# Side-chain changes in a minibinder against a DUF1476 protein

The DUF1476 domain-containing protein from Rhodobacterales presents a largely helical site on which aromatic and aliphatic side chains lie among acidic and basic ones. A binder has to cover the nonpolar surface while accommodating charges of both signs close by. All structures here are predictions, and all outcomes reflect computed assessments of their interfaces, not measurements.

Target sequence: MTTFDDRERAFETMFVRSEEMAFKAIARRDRALARWAGGLLGKEKDALDAYVLEVLRADINDPRHLAVFHKLREDLGDLTDDARIREMMVDCFAEARAELAAGV

Starting binder, 78 residues: DGRRAAFSFFLDELDAAARFLRRIERNDEDDDDRDEVLRAARRFHPALSDFRRRFPDDGNPDTIDRFEDVLARLLLYL

Here is the predicted structure of the unmutated complex.
């Protein structure tokens, strides 16, 4: 019998691909969030690049990938509010997923 | 002894990750690197997570900091 084995193998492959795409999407989300926030902070060039790494580092230790909200909340202060950060998290994630689906 | 073995494994993974990152940073092209970076990040991320879980806050903060930096830099290429 190969039909059941083939379906199980296809599901496992699709699941692995889905997890890989989620991993990529989170990384791209965090980079975009960091560039948006760094822009509000007036960071450019090397300072902006360093900030992007700070944001990525903040999120890699959180399996829920919610630490980025708390970092941005703390860093941005009155430059934004909670609702704007949450909106940017949703928008950056959606854009990351769209980019990955389009193969870019 | 389990602590020493876990630390040695962590150092080996850091060395592997740093060598891989150095190769990726030298290579200024290409789409094939994204798949390699993805596989590397997904290998190295659990190594850091496992070490932090087993030895919370009493490990080697400078070495953990270096590993986090390497991993974050790999994420730039995804």
């Amino acid at each position: 019998m190969t039909t059941f084995d083939d379906r199980e193998r296809a599901f496992e492959t699709m699941f692995v691909r889905s997890e890989e795409m989620a991993f990529k999407a989170i990384a791209r989300r965090d980079r975009a969030l960091a560039r948006w926030a760094g822009g509000l902070l007036g960071k450019e060039k090397d300072a902006l690049d360093a900030y992007v790494l700070e944001v990525l580092r903040a999120d890699i230790n959180d399996p829920r990938h919610l630490a980025v909200f708390h970092k941005l909340r703390e860093d941005l202060g009155d430059l934004t509010d909670d609702a704007r950060i949450r909106e940017m998290m949703v928008d950056c994630f959606a854009e990351a997923r769209a980019e990955l689906a389009a193969g870019v | 002894d389990g602590r020493r073995a876990a630390f040695s494994f962590f150092l080996d993974e850091l060395d592997a990750a740093a060598r891989f990152l150095r190769r990726i940073e030298r290579n200024d092209e290409d789409d094939d690197d994204r798949d390699e970076v993805l596989r590397a990040a997904r290998r190295f991320h659990p190594a850091l997570s496992d070490f932090r879980r087993r030895f919370p806050d009493d490990g080697n903060p400078d070495t953990i900091d270096r590993f986090e930096d390497v991993l974050a830099r790999l994420l730039l290429y995804l």

In the starting model, binder helix 2 lay against target E20, F23 and K24 and reached toward I60 and N61. Helix 3 and the binder's tail met target F23, A27, L53, L56, R57 and I60. Each variant was built on, and compared with, the best design so far.

## 1. R22D/D35E/R42H

R22D/D35E/R42H ranked worse than the starting design. In helix 2, binder H42 kept the arginine's contacts with target E20 and F23 and added E19, but gave up the salt bridge to E20. Binder E35 paired with target R17, whereas the aspartate had only grazed K24. Position 22, in helix 1, had no lasting target contact in either form. The lost salt bridge may have mattered, but the changes could not be separated.

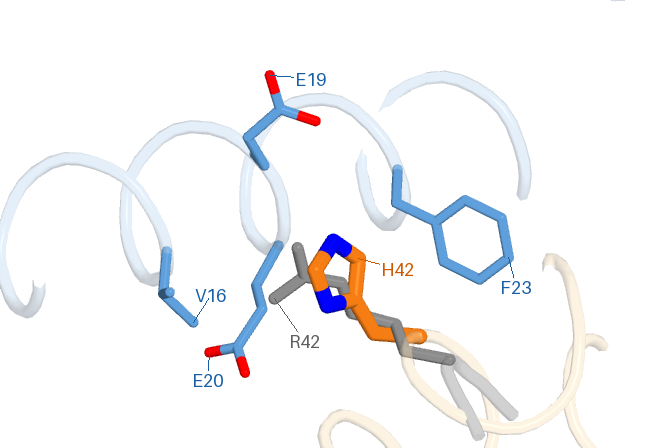
R42H beside target V16, E19, E20 and F23, with the old side chain in gray, the new one in orange and target residues in blue. Throughout, dashed lines are the polar contacts of just the one model drawn; the text goes by what most predictions agree on, which may be fewer bonds.

## 2. R42N/E68W/L75Y

The variant R42N/E68W/L75Y ranked far worse, and no reliable complex was predicted. Binder R42 and E68 had formed salt bridges with target E20 and R57, respectively, which neutral replacements cannot do. In helix 3, L75 had nestled among target F23, A27, L56 and I60, where a larger tyrosine might fit poorly.

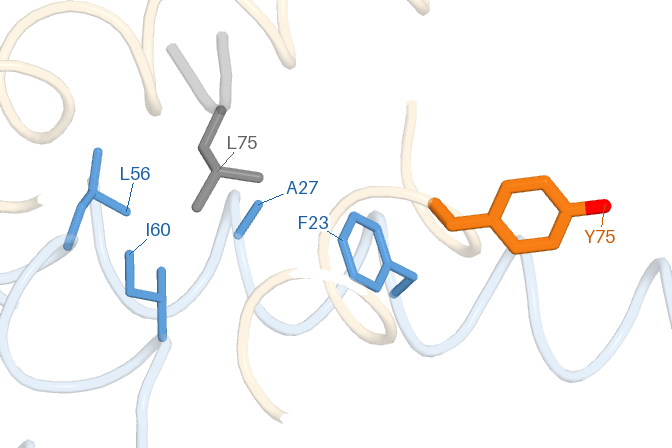
L75Y with target F23, A27, L56 and I60, the variant overlaid on the earlier design's pose.

## 3. L38R/A41V/D65Y

With L38R/A41V/D65Y, the design ranked far worse and its placement became uncertain. Binder L38 had rested against target E20, F23 and K24, and A41 against F23. Arginine would bring charge to this aromatic patch, and valine could crowd it. In helix 3, D65Y also removed the acid that had paired with target R57.

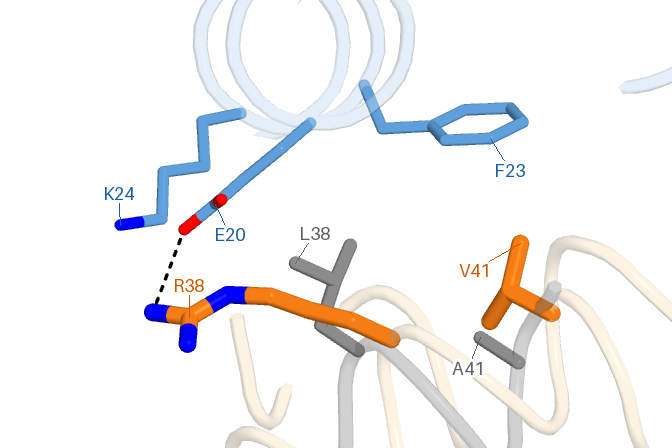
L38R and A41V near target E20, F23 and K24.

## 4. R34W/L38E/E68Q

R34W/L38E/E68Q also ranked far worse. Binder E38 formed a salt bridge with target K24, but sat near the like-charged E20 and lacked the leucine's contact with F23. Binder Q68 hydrogen-bonded to target R57 and N61 without the former ion pair. W34 made no persistent contact, losing both the arginine's hydrogen bond to the target V104 backbone and its unfavorable proximity to R28. The new salt bridge apparently could not offset the losses.

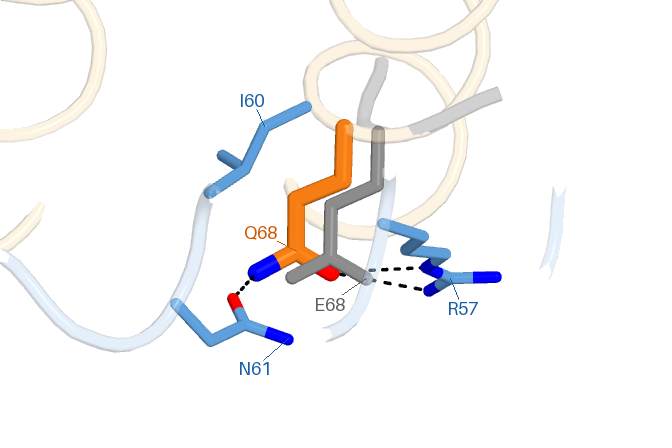
E68Q beside target R57, I60 and N61.

## 5. L71F/A72M/R73N

Changing helix 3 by L71F/A72M/R73N gave a variant that ranked far worse, with no dependable binding geometry. The original residues had touched target I60, R57 and L53, respectively. Larger side chains at 71 and 72 may have held the helix away from the target, while asparagine lacks the long aliphatic stem that arginine can lay against a leucine.

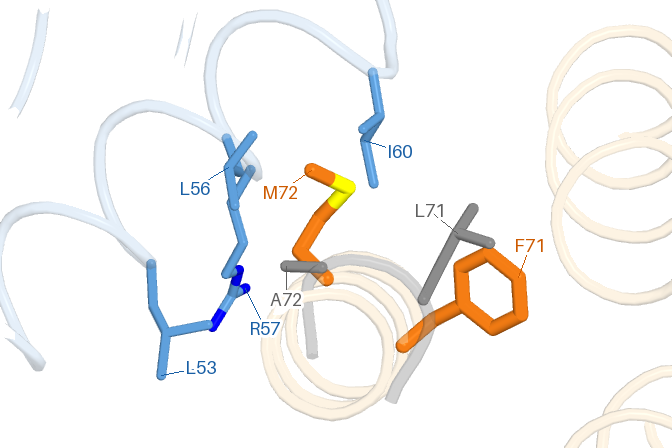
A72M and L71F with target L53, L56, R57 and I60, the variant superposed on the earlier design's pose.

## 6. R34K/D69L/L78Q

R34K/D69L/L78Q ranked far worse and could not be placed confidently. The terminal binder residue, L78, had covered target F23 and A27, with a backbone hydrogen bond to R28, so a polar glutamine there was a plausible liability. R34K kept the positive charge near target R28, and D69L replaced an acid that only brushed target R57.

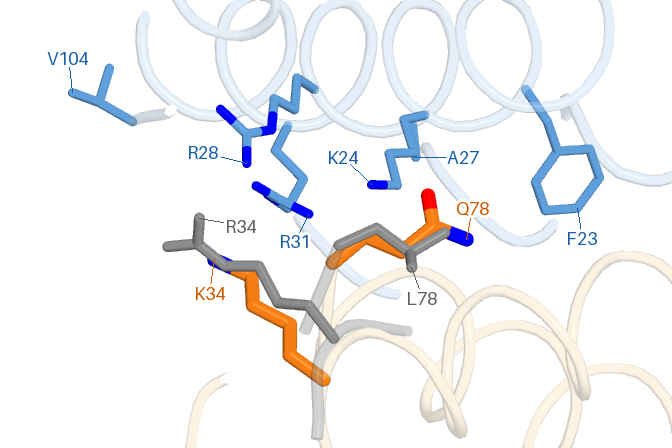
L78Q and R34K near target F23, K24, A27, R28, R31 and V104, with the variant set onto the earlier design's pose.

## 7. A72L/L76W/Y77Q

The helix 3 variant A72L/L76W/Y77Q ranked far worse, without a trustworthy pose. Binder A72 had sat against target R57, and L76 against L53 and L56, with a backbone hydrogen bond to R31. Y77 had made only marginal contact with target R31. Enlarging 72 and 76 together may have overfilled this face of the helix.

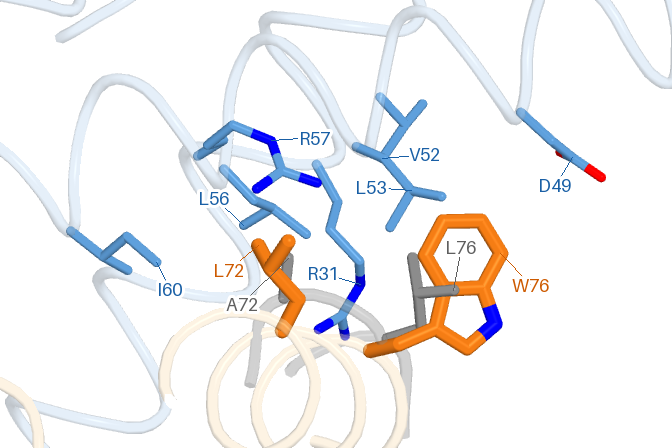
L76W and A72L among target R31, D49, V52, L53, L56, R57 and I60.

## 8. R34D/R52S/A72W

For R34D/R52S/A72W, the design ranked far worse and the docking was unresolved. An acid at binder position 34 should in principle suit target R28. However, serine is probably too short to retain binder R52's contact with target N61, and tryptophan again put bulk where alanine had met target R57.

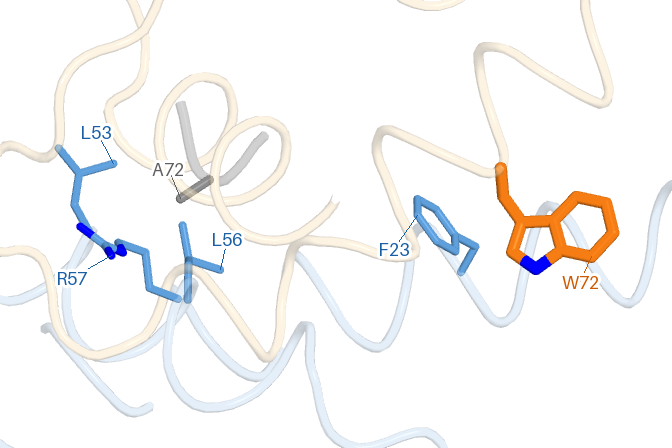
A72W with target F23, L53, L56 and R57, the variant laid over the earlier design's pose.

## 9. I24V/R42H/H45Q

I24V/R42H/H45Q ranked better and became the best design so far. Binder Q45 kept the histidine's hydrogen bond to the target I60 backbone and added contact with F23, while H42 lay against target E19, E20 and F23. Position 24, in helix 1, had no stable target contact before or after. Elsewhere, binder D35 paired with target R17, L78 reached target K24, and R34 was no longer close to target R28.

Because R42H also occurred in variant 1, the opposite outcomes pointed to the accompanying changes, and the salt bridge to target E20 was evidently dispensable here. Fuller coverage of F23 may have helped.

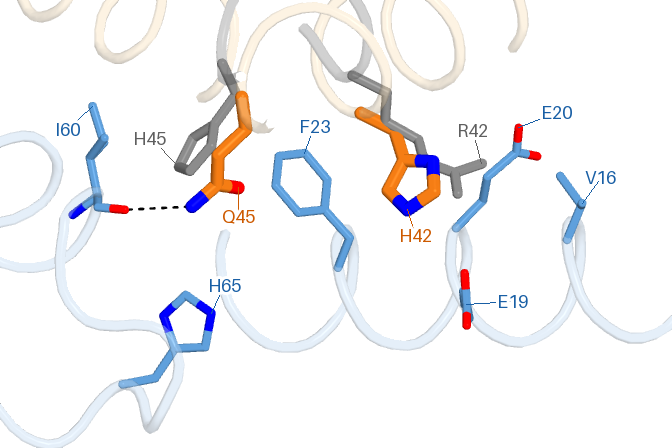
R42H and H45Q near target V16, E19, E20, F23, I60 and H65.

## 10. H42V/Q45M/R73I

Against variant 9, H42V/Q45M/R73I ranked far worse and yielded no convincing complex. All the replacements were nonpolar. Valine is shorter than the histidine that had spanned target E19, E20 and F23, and methionine cannot donate glutamine's hydrogen bond to the I60 backbone. Isoleucine might have suited target L53, which binder R73 had touched, but any benefit was hidden.

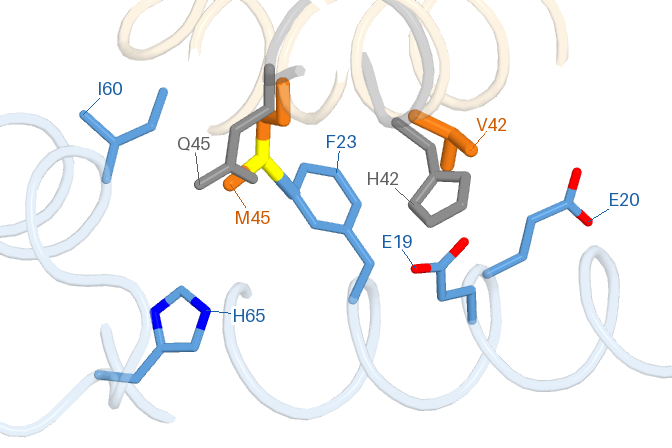
H42V and Q45M beside target E19, E20, F23, I60 and H65.

## 11. D35N/Y77D/L78Q

D35N/Y77D/L78Q ranked far worse, leaving the binder's position in doubt. D35N removed the charge that paired with target R17, and Y77D altered a residue that only skimmed target R31. As in variant 6, glutamine replaced the terminal leucine, which by now covered target F23, K24 and A27. The recurrence suggested a need for nonpolar surface there, without isolating it.

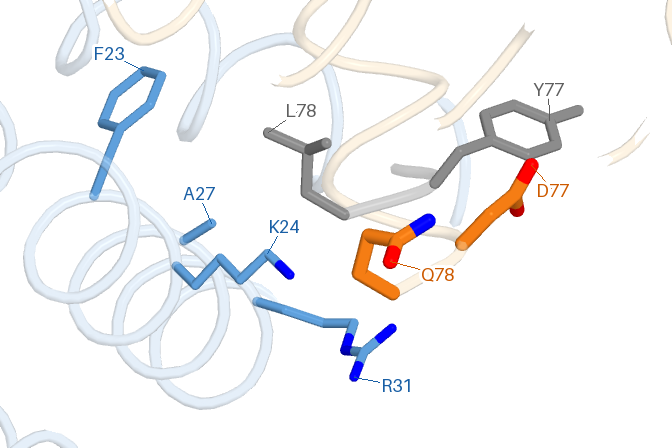
L78Q and Y77D near target F23, K24, A27 and R31.

## 12. S49W/G59D/D69E

S49W/G59D/D69E ranked better and was carried forward as the best design so far. In helix 2, binder S49 had made no sustained target contact. W49 lay against target loop residues N61 and P63 and hydrogen-bonded to the I60 backbone, a bond that binder Q45 relinquished. Binder loop position 59 remained without regular target contact, and E69 only grazed target R57, as the aspartate had. Tryptophan, with a broad ring and an NH donor, was the likeliest source of the gain, though it was not tested alone.

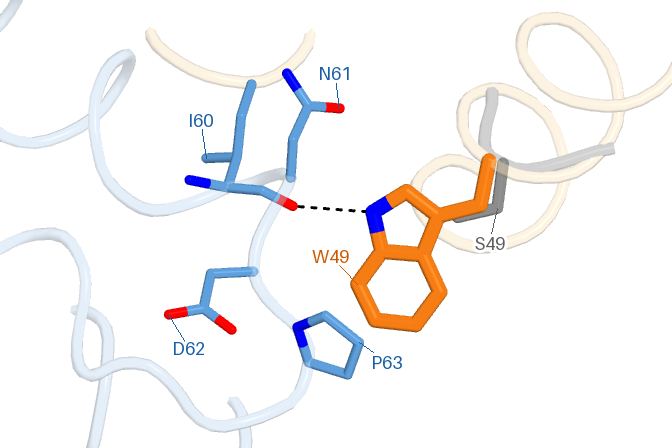
S49W beside target I60, N61, D62 and P63.

## 13. R4P/D28P/L75A

Compared with variant 12, R4P/D28P/L75A ranked far worse. Binder A75 retained the backbone hydrogen bond to target R31 and touched L56 and I60, but no longer reached F23 or A27. Binder H42 also lost target F23, and L48 lost I60. Uncovering F23 may have been costly. Neither proline engaged the target, but both could have disturbed helix 1.

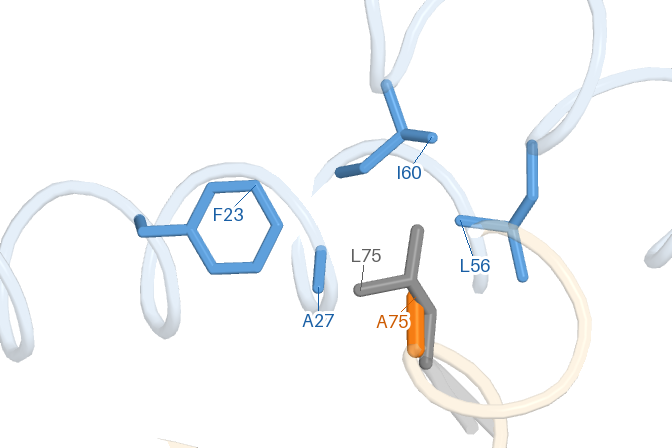
L75A among target F23, A27, L56 and I60.

## 14. R52K/E69Y/L78Y

The combination R52K/E69Y/L78Y ranked far worse, and no credible pose emerged. Lysine kept the charge of binder R52, which had touched target N61, while E69Y removed an acid at the fringe of target R57. Tyrosine at 78 may have been too large or too polar for the leucine's place against target F23, K24 and A27.

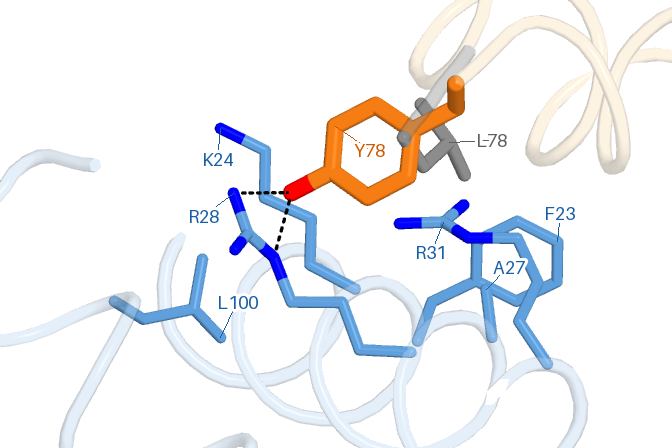
L78Y with target F23, K24, A27, R28, R31 and L100.

## 15. A41S/H42F/L71I

A41S/H42F/L71I ranked worse, although each new residue kept its predecessor's partners. Binder S41 met target F23, F42 met E19, E20 and F23, and I71 met I60. Around target I60, binder L48 and E68 lost contact, while Q45 gained contact and a hydrogen bond to the backbone. These rearrangements did not clearly explain the decline.

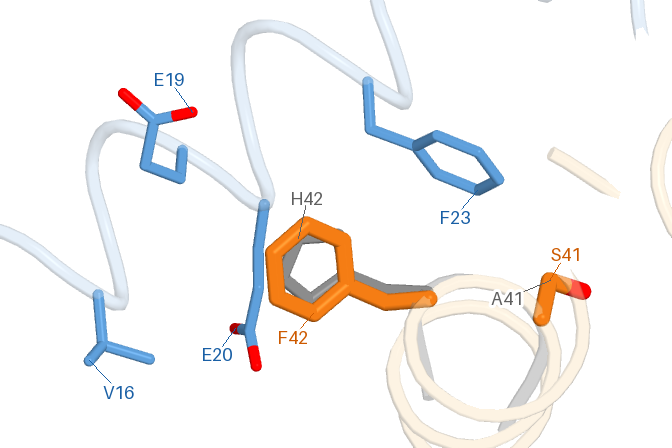
H42F and A41S near target V16, E19, E20 and F23.

## 16. R39N/L76F/L78E

With R39N/L76F/L78E, the design ranked far worse. Binder N39 hydrogen-bonded to target K24, whereas the arginine had scarcely met E20. F76 added target D49 and V52 to the leucine's L53 and L56. Binder E78 formed salt bridges with target R31 and R35, but abandoned F23, K24, A27 and the backbone hydrogen bond to R28. As in variant 4, new ion pairs apparently failed to compensate for lost nonpolar coverage.

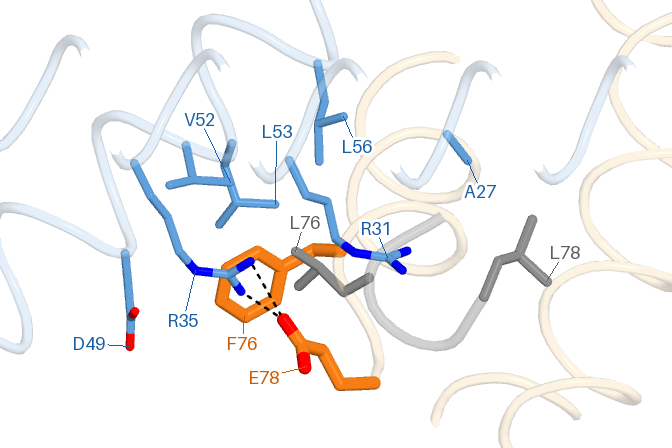
L76F and L78E among target A27, R31, R35, D49, V52, L53 and L56.

## 17. D35Y/E68L/L75V

D35Y/E68L/L75V ranked far worse. Binder Y35 gained a hydrogen bond to target E20, where the aspartate no longer had a stable partner. L68 still touched target R57, I60 and N61, but without the salt bridge or hydrogen bond. V75 reached target F23, A27, L56 and I60, yet lacked the backbone hydrogen bond to R31. Lost polar interactions could account for the result, as could valine's poorer fit in a helix.

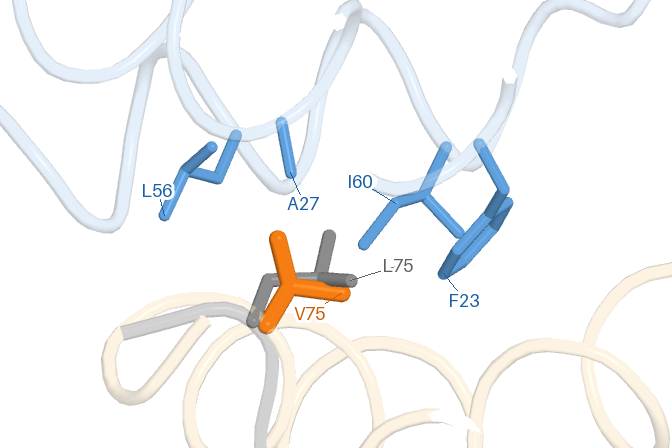
L75V with target F23, A27, L56 and I60.

## Final design and requirements of the site

Variant 12 was the best overall. It carried I24V/R42H/H45Q/S49W/G59D/D69E, ranked better than the start and had a confidently predicted interface.

Final binder sequence: DGRRAAFSFFLDELDAAARFLRRVERNDEDDDDRDEVLRAAHRFQPALWDFRRRFPDDDNPDTIDRFEEVLARLLLYL

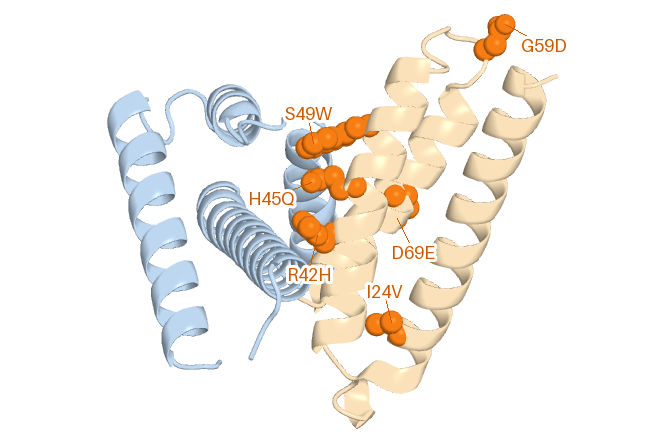
The whole final complex, with the target in pale blue, the binder in pale orange and side chains that differ from the start as orange spheres.

Because changes always came in groups, preferences at single positions remain inferences. The predictions favor leucines at binder positions 71, 75, 76 and 78, covering the nonpolar surface of target F23, A27, L53, L56 and I60, and another at 38 against target E20 and K24. They also favor small alanines at 41 and 72, where the binder helices approach target F23 and R57.

Around this core, the favored binder has acids at 65 and 68 to pair with target R57, histidine at 42 and glutamine at 45 beside target F23, and long arginines at 52 and 73 against target N61 and L53. Tryptophan at 49 extends the interface to the target loop at N61 and P63. The predictions argue against adding bulk at 72, resizing the leucines, removing the acids facing R57, introducing helical prolines, or trading coverage of F23 for new salt bridges.